How does a small protein grip a surface rich in leucine, isoleucine, proline and glycine? Such a site offers few side chains to pair with by charge, so a binder has mostly hydrocarbon and exposed backbone to work with. That is the problem posed by our target, a Tsukamurella protein of the polyketide cyclase / dehydrase and lipid transport family. All structures and binding outcomes here are computed, not measured.

The target's sequence: MPALKPVLPADLTPGNPGVYEFSVRSARPVEWVWGELTSDTPLHWCNGIRKIEWTSPRPFAAGSTRTVTLGPGISADEIFYSWEESEQLCEKAFYVQSATAPGLSRLAEKYRVEALPEGGSLFTWTLLIEPVGGAKVIGLSGLPVGLIVKWLQRDTEKYLGSA

The starting design, an 80-residue minibinder: MLSPDEEAYAEAIVAIGLAMLETLVEKRGGSTEEDREEDAEIVLAFVAAVAEEGGPPALIERLFEKHYPPYPELRRRARR

Predicted complex (target, then binder):
Amino acid sequence: MPALKPVLPADLTPGNPGVYEFSVRSARPVEWVWGELTSDTPLHWCNGIRKIEWTSPRPFAAGSTRTVTLGPGISADEIFYSWEESEQLCEKAFYVQSATAPGLSRLAEKYRVEALPEGGSLFTWTLLIEPVGGAKVIGLSGLPVGLIVKWLQRDTEKYLGSA
Amino acid sequence: MLSPDEEAYAEAIVAIGLAMLETLVEKRGGSTEEDREEDAEIVLAFVAAVAEEGGPPALIERLFEKHYPPYPELRRRARR
């Protein structure tokens, strides 16, 4: 599998080229939502994701690893570079070390769950999807990356969303 | 004319999207007429988004014809 490049935390800043982000309000508390994201079946509610398997032992932290399979022949190996937990805020981020699909130079994701003052929580999912060749290739407007991200958002809203 | 990097990126994103669609169909069982209509709408929305963003139409068509054999029939239905 081709190797991809690591990221710095600032690379996932919304507004940067290739960065996509959405948030979902949930009636569930931080602990519940985080438990779903750290379970043996994370993101099981995403219909476009065939399987995610943790490939490092518990307890999870920075350095933990996963394998994701989206469908036949499309898979990636992920490593978490950041992992923080508290009663009010949980956050973790990974980058892809290797993937089967060529043409991408960096892939990274961040999950953030924060308590809301009125109760419940806010889940924020940030994605960096960067092609080989960088920002000028991202400007290829015929690519449906935004639709892929919207599929993830819709499925997440159905599972985690309020009420 | 797209560069090799642009072509590789287009192929990667189309392949990822099609793998995700295939997984969705497998998870549903994909056998009812209602399920097939949903699949068609999802595929056509994916293709329409690619076309509307102003990508080169010949590359987009080539990639879908190459990687998603039902596409010609779905495109005919959409043009009604």

The binder meets the target mainly through its first two helices. Each mutant is built on, and compared with, the best design so far, called the template. Edited residues always belong to the binder, and the residues they touch belong to the target.

Tyr9 rests against the target's Leu104, Pro131, Val137 and Leu143. What's the verdict on changing tyrosine 9 to glutamate? Unfavorable: predicted binding is weaker, and the edit is dropped. Glu9 keeps Pro131 and hydrogen-bonds to the backbone of Val132 and Gly133, but leaves both leucines and Val137. The new bonds probably cannot repay the lost nonpolar packing.

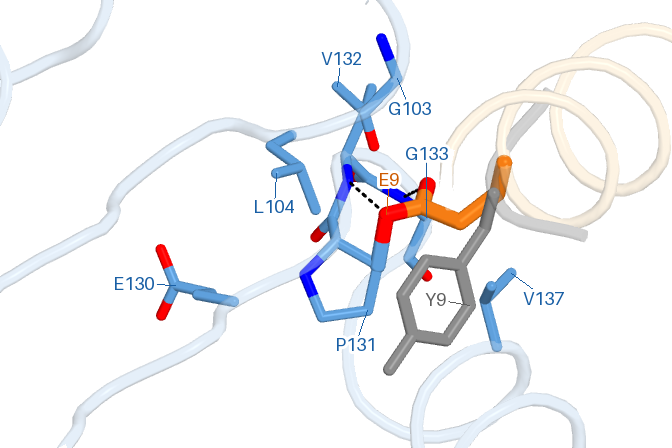
Tyrosine 9 to glutamate, with the old side chain gray, the new one orange, and target residues including Leu104, Pro131 and Val137 blue. In every panel, a dashed line is a polar contact in that particular model; the text counts only contacts that most of the models share.

Asp5 touches target Val132, while Glu65, on the third helix, has no lasting contact. How do aspartate 5 to isoleucine and glutamate 65 to threonine affect the favorability of binding? It is predicted to go up, and this mutant becomes the template. Ile5 still meets Val132, and the binder's Ala49 and Glu52 reach target Leu143. Isoleucine seems a natural neighbor for valine, but the two edits cannot be separated.

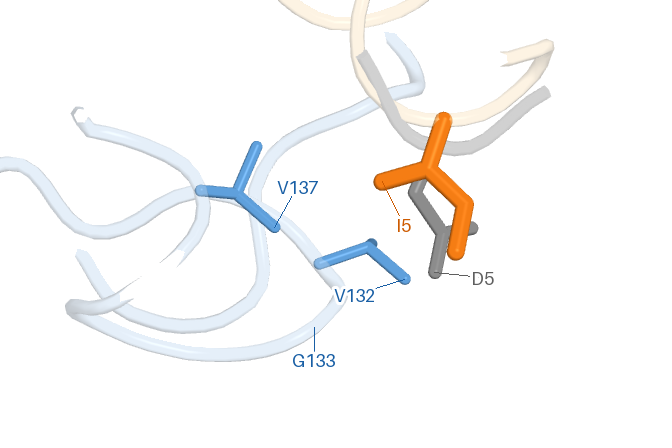
Aspartate 5 to isoleucine, beside target Val132, Gly133 and Val137.

Ile42, on the second helix, only grazes target Trp151. Should isoleucine 42 to tryptophan be avoided? On this template, yes: predicted binding drops sharply. Trp42 does lie against Trp151, but binder Glu52 loses target Leu143. These contacts hardly explain so large a fall.

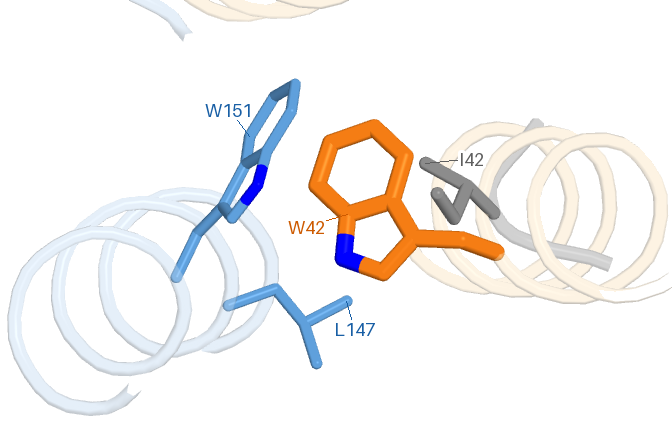
Isoleucine 42 to tryptophan, with target Leu147 and Trp151.

Leu21 leans on target Trp151, and Lys27 touches Asn47 while hydrogen-bonding to the backbone of Cys46 and Ile49. Do leucine 21 to arginine and lysine 27 to alanine raise binding? They don't; the prediction is far weaker. The mutant cannot be placed reliably on the target, so its contacts are unknown. Alanine cannot make lysine's side-chain hydrogen bonds, and arginine brings charge to a nonpolar contact, so either could be responsible.

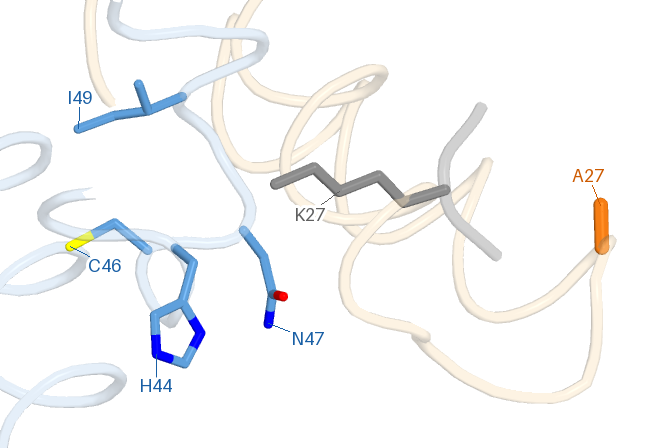
Lysine 27 to alanine, overlaid on the template's pose near target Cys46, Asn47 and Ile49.

Val50, on the second helix, just brushes target Pro144. Would valine 50 to phenylalanine help or hurt? Help, according to the prediction, and the edit joins the template. Phe50 settles onto Pro144, as does the binder's nearby Phe46. Aromatic faces pack well against proline rings, and the larger side chain plausibly closes a gap.

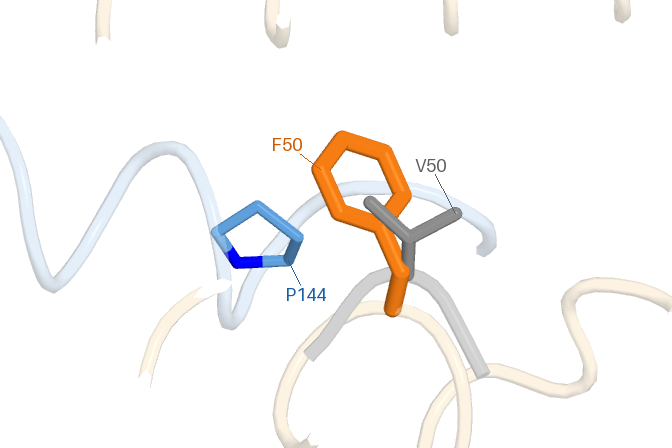
Valine 50 to phenylalanine, next to target Pro144.

Glu22 touches target Pro72, and Leu24 sits against Asn47, their backbones sharing a hydrogen bond. Do glutamate 22 to methionine and leucine 24 to proline give the target a stronger partner? No, a much weaker one in the model. Met22 finds no steady contact, and Pro24 meets Gly48 without the bond to Asn47. Proline lacks an amide hydrogen and may distort the first helix, though the methionine could share the blame.

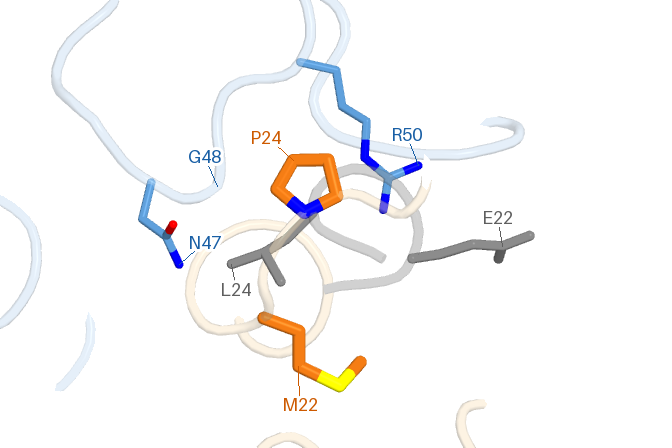
Leucine 24 to proline and glutamate 22 to methionine near target Asn47, Gly48 and Arg50, with the old binder overlaid on the new pose.

In the template carrying Phe50, Ile42 sits against target Trp151. What's the verdict on isoleucine 42 to tryptophan in this setting? Unfavorable: computed binding is far weaker. Trp42 meets Trp151, as the binder's Leu21 and Leu24 now do, but Leu24 loses its backbone bond to target Asn47 and binder Thr23 leaves Ile49. The bulky ring may be shifting the first helix away from that target loop.

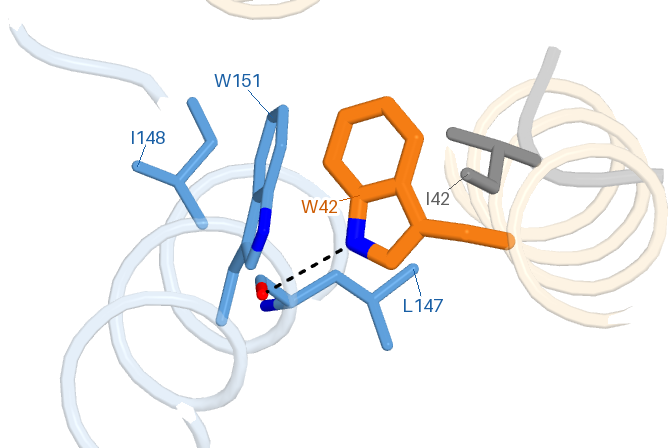
Isoleucine 42 to tryptophan, among target Leu147, Ile148 and Trp151.

Ala12 lightly touches target Ala101, Pro102 and Leu104, while Ile42 contacts Trp151. How is binding affected by alanine 12 to tyrosine together with isoleucine 42 to valine? Its predicted favorability goes down steeply. Tyr12 lies along Thr100, Ala101 and Pro102 and bonds to Thr100's backbone, Val42 only skims Trp151 and Arg154, and binder Ala19 loses Gly71 and Ile74. The tyrosine may displace the helix, the valine may be too short, or both.

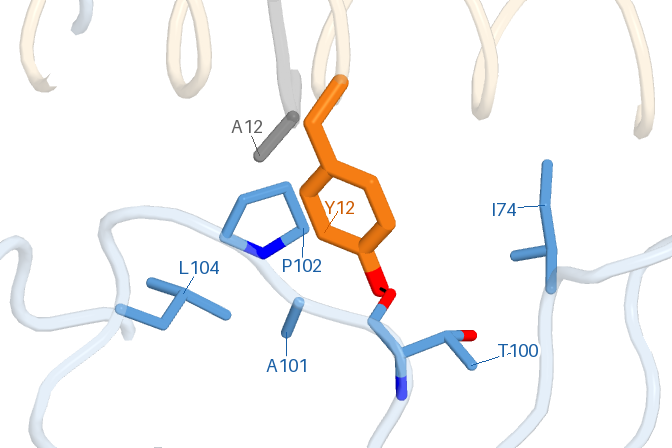
Alanine 12 to tyrosine, near target Thr100, Ala101, Pro102 and Leu104.

Ile5 rests on target Val132, and Ile42 on Trp151. Should the pairing of isoleucine 5 to aspartate with isoleucine 42 to tryptophan be avoided? No, it boosts predicted binding, and both edits enter the template. Each position keeps its partner, the binder's Leu21 and Leu24 gather around Trp151, and Ile16 takes over from Met20 against target Leu70.

Tryptophan alone fares badly on the same template, so the aspartate makes the difference when Trp42 is present. The contacts do not show why, but the value of one edit can evidently depend on another.

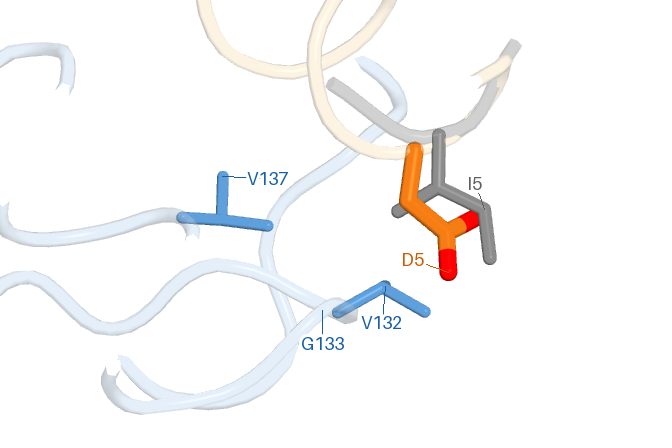
Isoleucine 5 to aspartate, beside target Val132, Gly133 and Val137.

Glu6, early in the first helix, lies against target Val137 and Leu140. Does glutamate 6 to tyrosine raise binding? It doesn't; predicted binding is flat, and the template stays. Tyr6 keeps Val137 but not Leu140, so the ring seems to add little to what glutamate's carbon chain supplies.

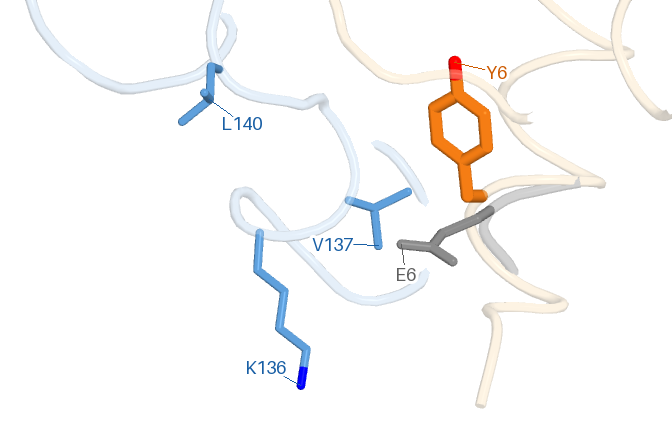
Glutamate 6 to tyrosine, with target Lys136, Val137 and Leu140.

Asp5 contacts target Val132, and Ala8 is only just within reach of Pro102 and Gly103. Would aspartate 5 to glutamate plus alanine 8 to serine help or hurt? Neither, really, in the model, so they are not kept. Both residues retain the same neighbors, as might be expected of such conservative changes.

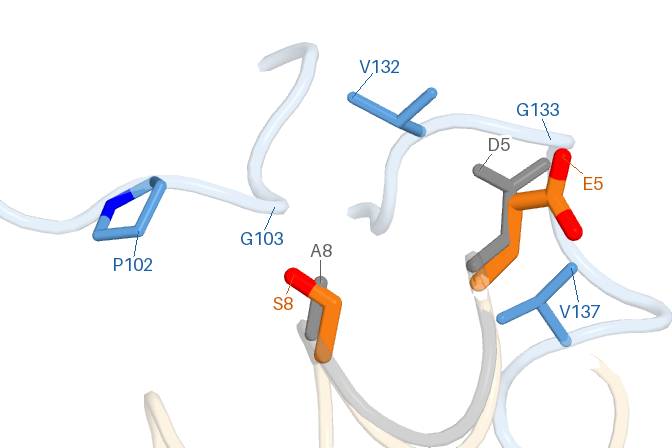
Aspartate 5 to glutamate and alanine 8 to serine, near target Pro102, Gly103 and Val132.

Tyr9 now nestles among target Leu104, Ile129, Pro131, Val137 and Ser141, while Phe50 covers Pro144. Do tyrosine 9 to phenylalanine and phenylalanine 50 to histidine make a stronger partner? No, the predicted partner is far weaker. Phe9 keeps most of its neighbors, trading Val137 for Ile138, while His50 leaves Pro144 to hydrogen-bond with Ser141. Losing the proline contact is a plausible cost, but the missing tyrosine hydroxyl may matter too.

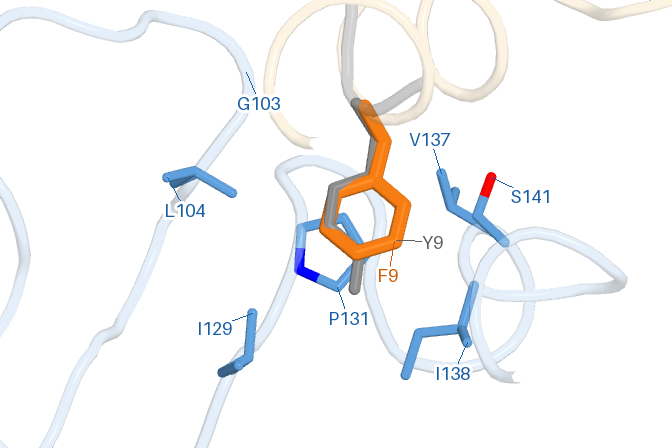
Tyrosine 9 to phenylalanine, among target Leu104, Ile129, Pro131, Ile138 and Ser141.

Ala12 sits against target Leu104, and Glu52, on the second helix, against Leu143. What's the verdict on alanine 12 to serine with glutamate 52 to arginine? Indifferent: computed binding hardly changes, and the template stands. Ser12 exchanges the Leu104 contact for a hydrogen bond to Gly103's backbone. Arg52 keeps Leu143, probably because a long carbon chain serves there whichever charge it ends in.

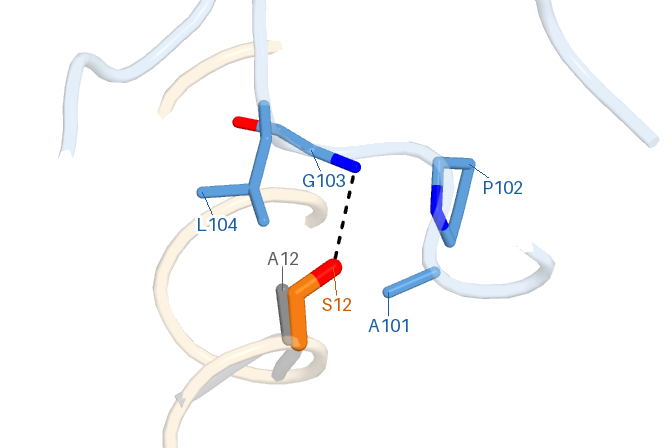
Alanine 12 to serine, beside target Ala101, Pro102, Gly103 and Leu104.

Phe50 sits on target Pro144, whereas Ala78, on the fourth helix, makes no regular contact. How do phenylalanine 50 to leucine and alanine 78 to arginine affect the favorability of binding? In the model it goes down a long way. Leu50 still reaches Pro144 and Arg78 finds no partner, so the contacts give no clear explanation. Leucine may cover proline less well than a flat ring, or arginine may disturb the binder itself.

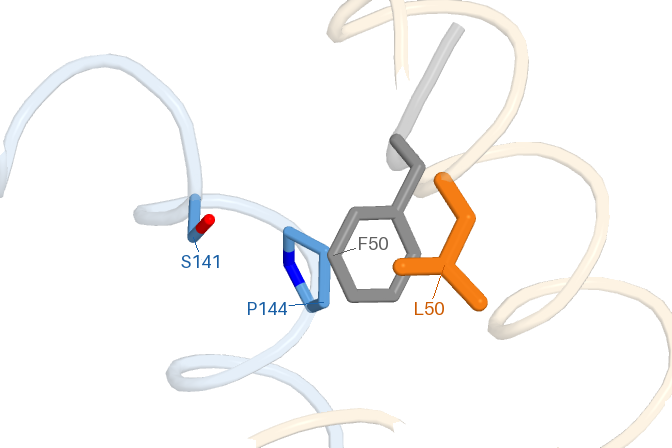
Phenylalanine 50 to leucine, with target Ser141 and Pro144.

Met20, on the first helix, reaches target Gly48, Ile148 and Trp151. Should methionine 20 to glutamate be avoided? Yes, predicted binding drops heavily. Glu20 keeps only Gly48, and the binder's Ala19, Thr23 and Phe46 each lose a neighbor. A carboxylate is probably too costly to strip of water in this greasy spot.

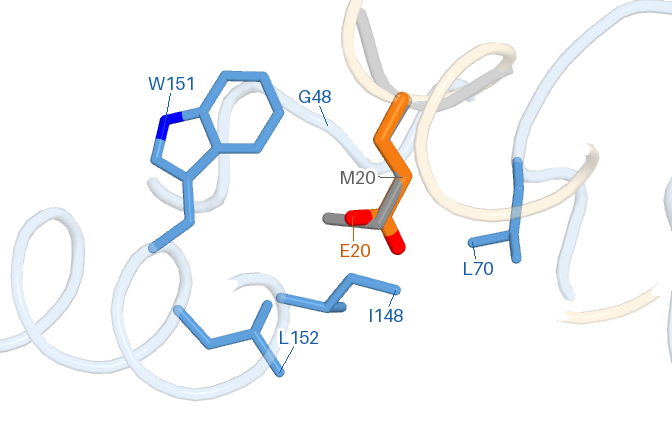
Methionine 20 to glutamate, near target Gly48, Ile148 and Trp151.

Leu2, in the opening loop, touches target Leu140, and Met20 again starts against Gly48, Ile148 and Trp151. Do leucine 2 to phenylalanine and methionine 20 to phenylalanine raise binding? They don't; they are predicted to lower it greatly. Phe2 keeps Leu140 and Phe20 adds Leu70 and Leu152, but binder Ala19 loses Gly71 and Ile74, and Glu22 loses Pro72. The rigid ring at position 20 may prop the helix off the surface, though its effect is not isolated.

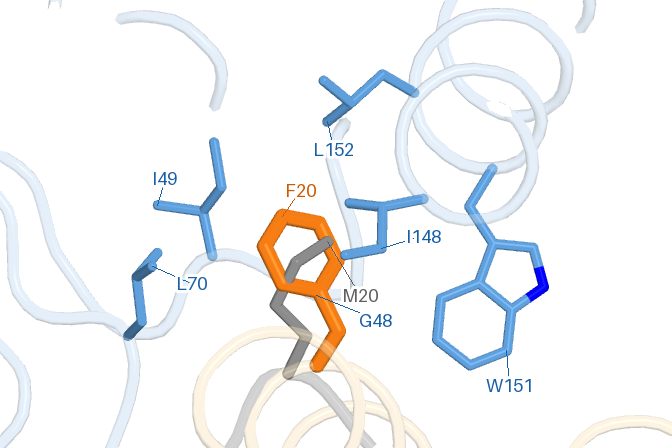
Methionine 20 to phenylalanine, among target Leu70, Ile148, Trp151 and Leu152.

Glu22 rests on target Pro72, and Glu26 forms a salt bridge with Arg50. Would glutamate 22 to arginine and glutamate 26 to arginine help or hurt? Neither, says the prediction, and the template is unchanged. Arg22 has no regular partner, and Arg26 lies against Arg50 despite their like charges. The salt bridge may contribute little, perhaps because water screens it.

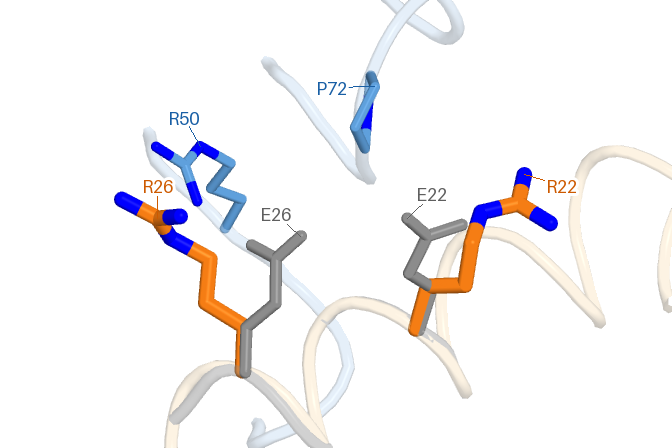
Glutamate 26 to arginine and glutamate 22 to arginine, with target Arg50 and Pro72.

Leu2 contacts target Leu140, and Glu52 contacts Leu143. Do leucine 2 to proline and glutamate 52 to lysine give the target a stronger partner? No, an equivalent one in the model, so neither edit is carried forward. Pro2 lets go of Leu140 while Lys52 holds Leu143, suggesting that the loop contact is dispensable and that charge matters little at position 52.

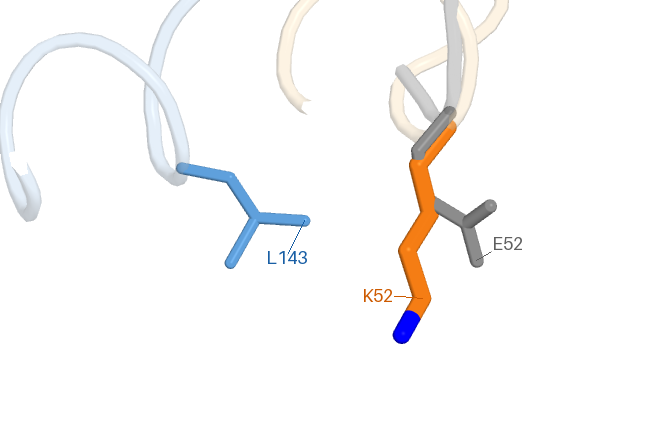
Glutamate 52 to lysine, next to target Leu143.

The best design is therefore the template carrying Trp42, Phe50 and Thr65, with position 5 back at aspartate. It is predicted to bind far better than the start, through a confidently modelled interface.

Its sequence: MLSPDEEAYAEAIVAIGLAMLETLVEKRGGSTEEDREEDAEWVLAFVAAFAEEGGPPALIERLFTKHYPPYPELRRRARR

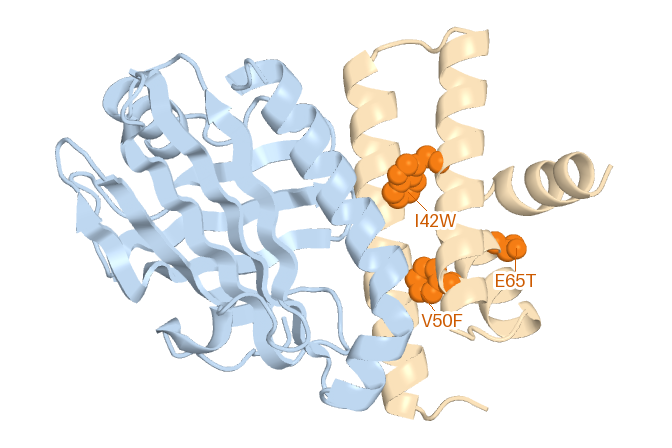
The final complex, with the target pale blue, the binder pale orange, and side chains that differ from the start as orange spheres.

So what does this target want? The predictions favor two helices presenting well-fitted nonpolar side chains: Tyr9 among target Leu104, Ile129 and Pro131, a flexible Met20 against Ile148 and Trp151, and Phe46 and Phe50 over Pro144. The binder's Leu21, Leu24 and Trp42 surround target Trp151, although Trp42 is favored only with aspartate rather than isoleucine at position 5, where glutamate also serves. Binder Thr23 and Lys27 supply hydrogen bonds to the target's backbone, while positions 6, 26 and 52 tolerate changes of charge.

The predictions argue against glutamate at positions 9 and 20. Less certainly, since these edits come in pairs, they also disfavor large rings at 12 and 20, proline at 24, arginine at 21 with alanine at 27, and leucine or histidine in place of Phe50. Extra contacts alone are no guarantee: a side chain seems to do best when it fills its own space and leaves the rest of the helix seated.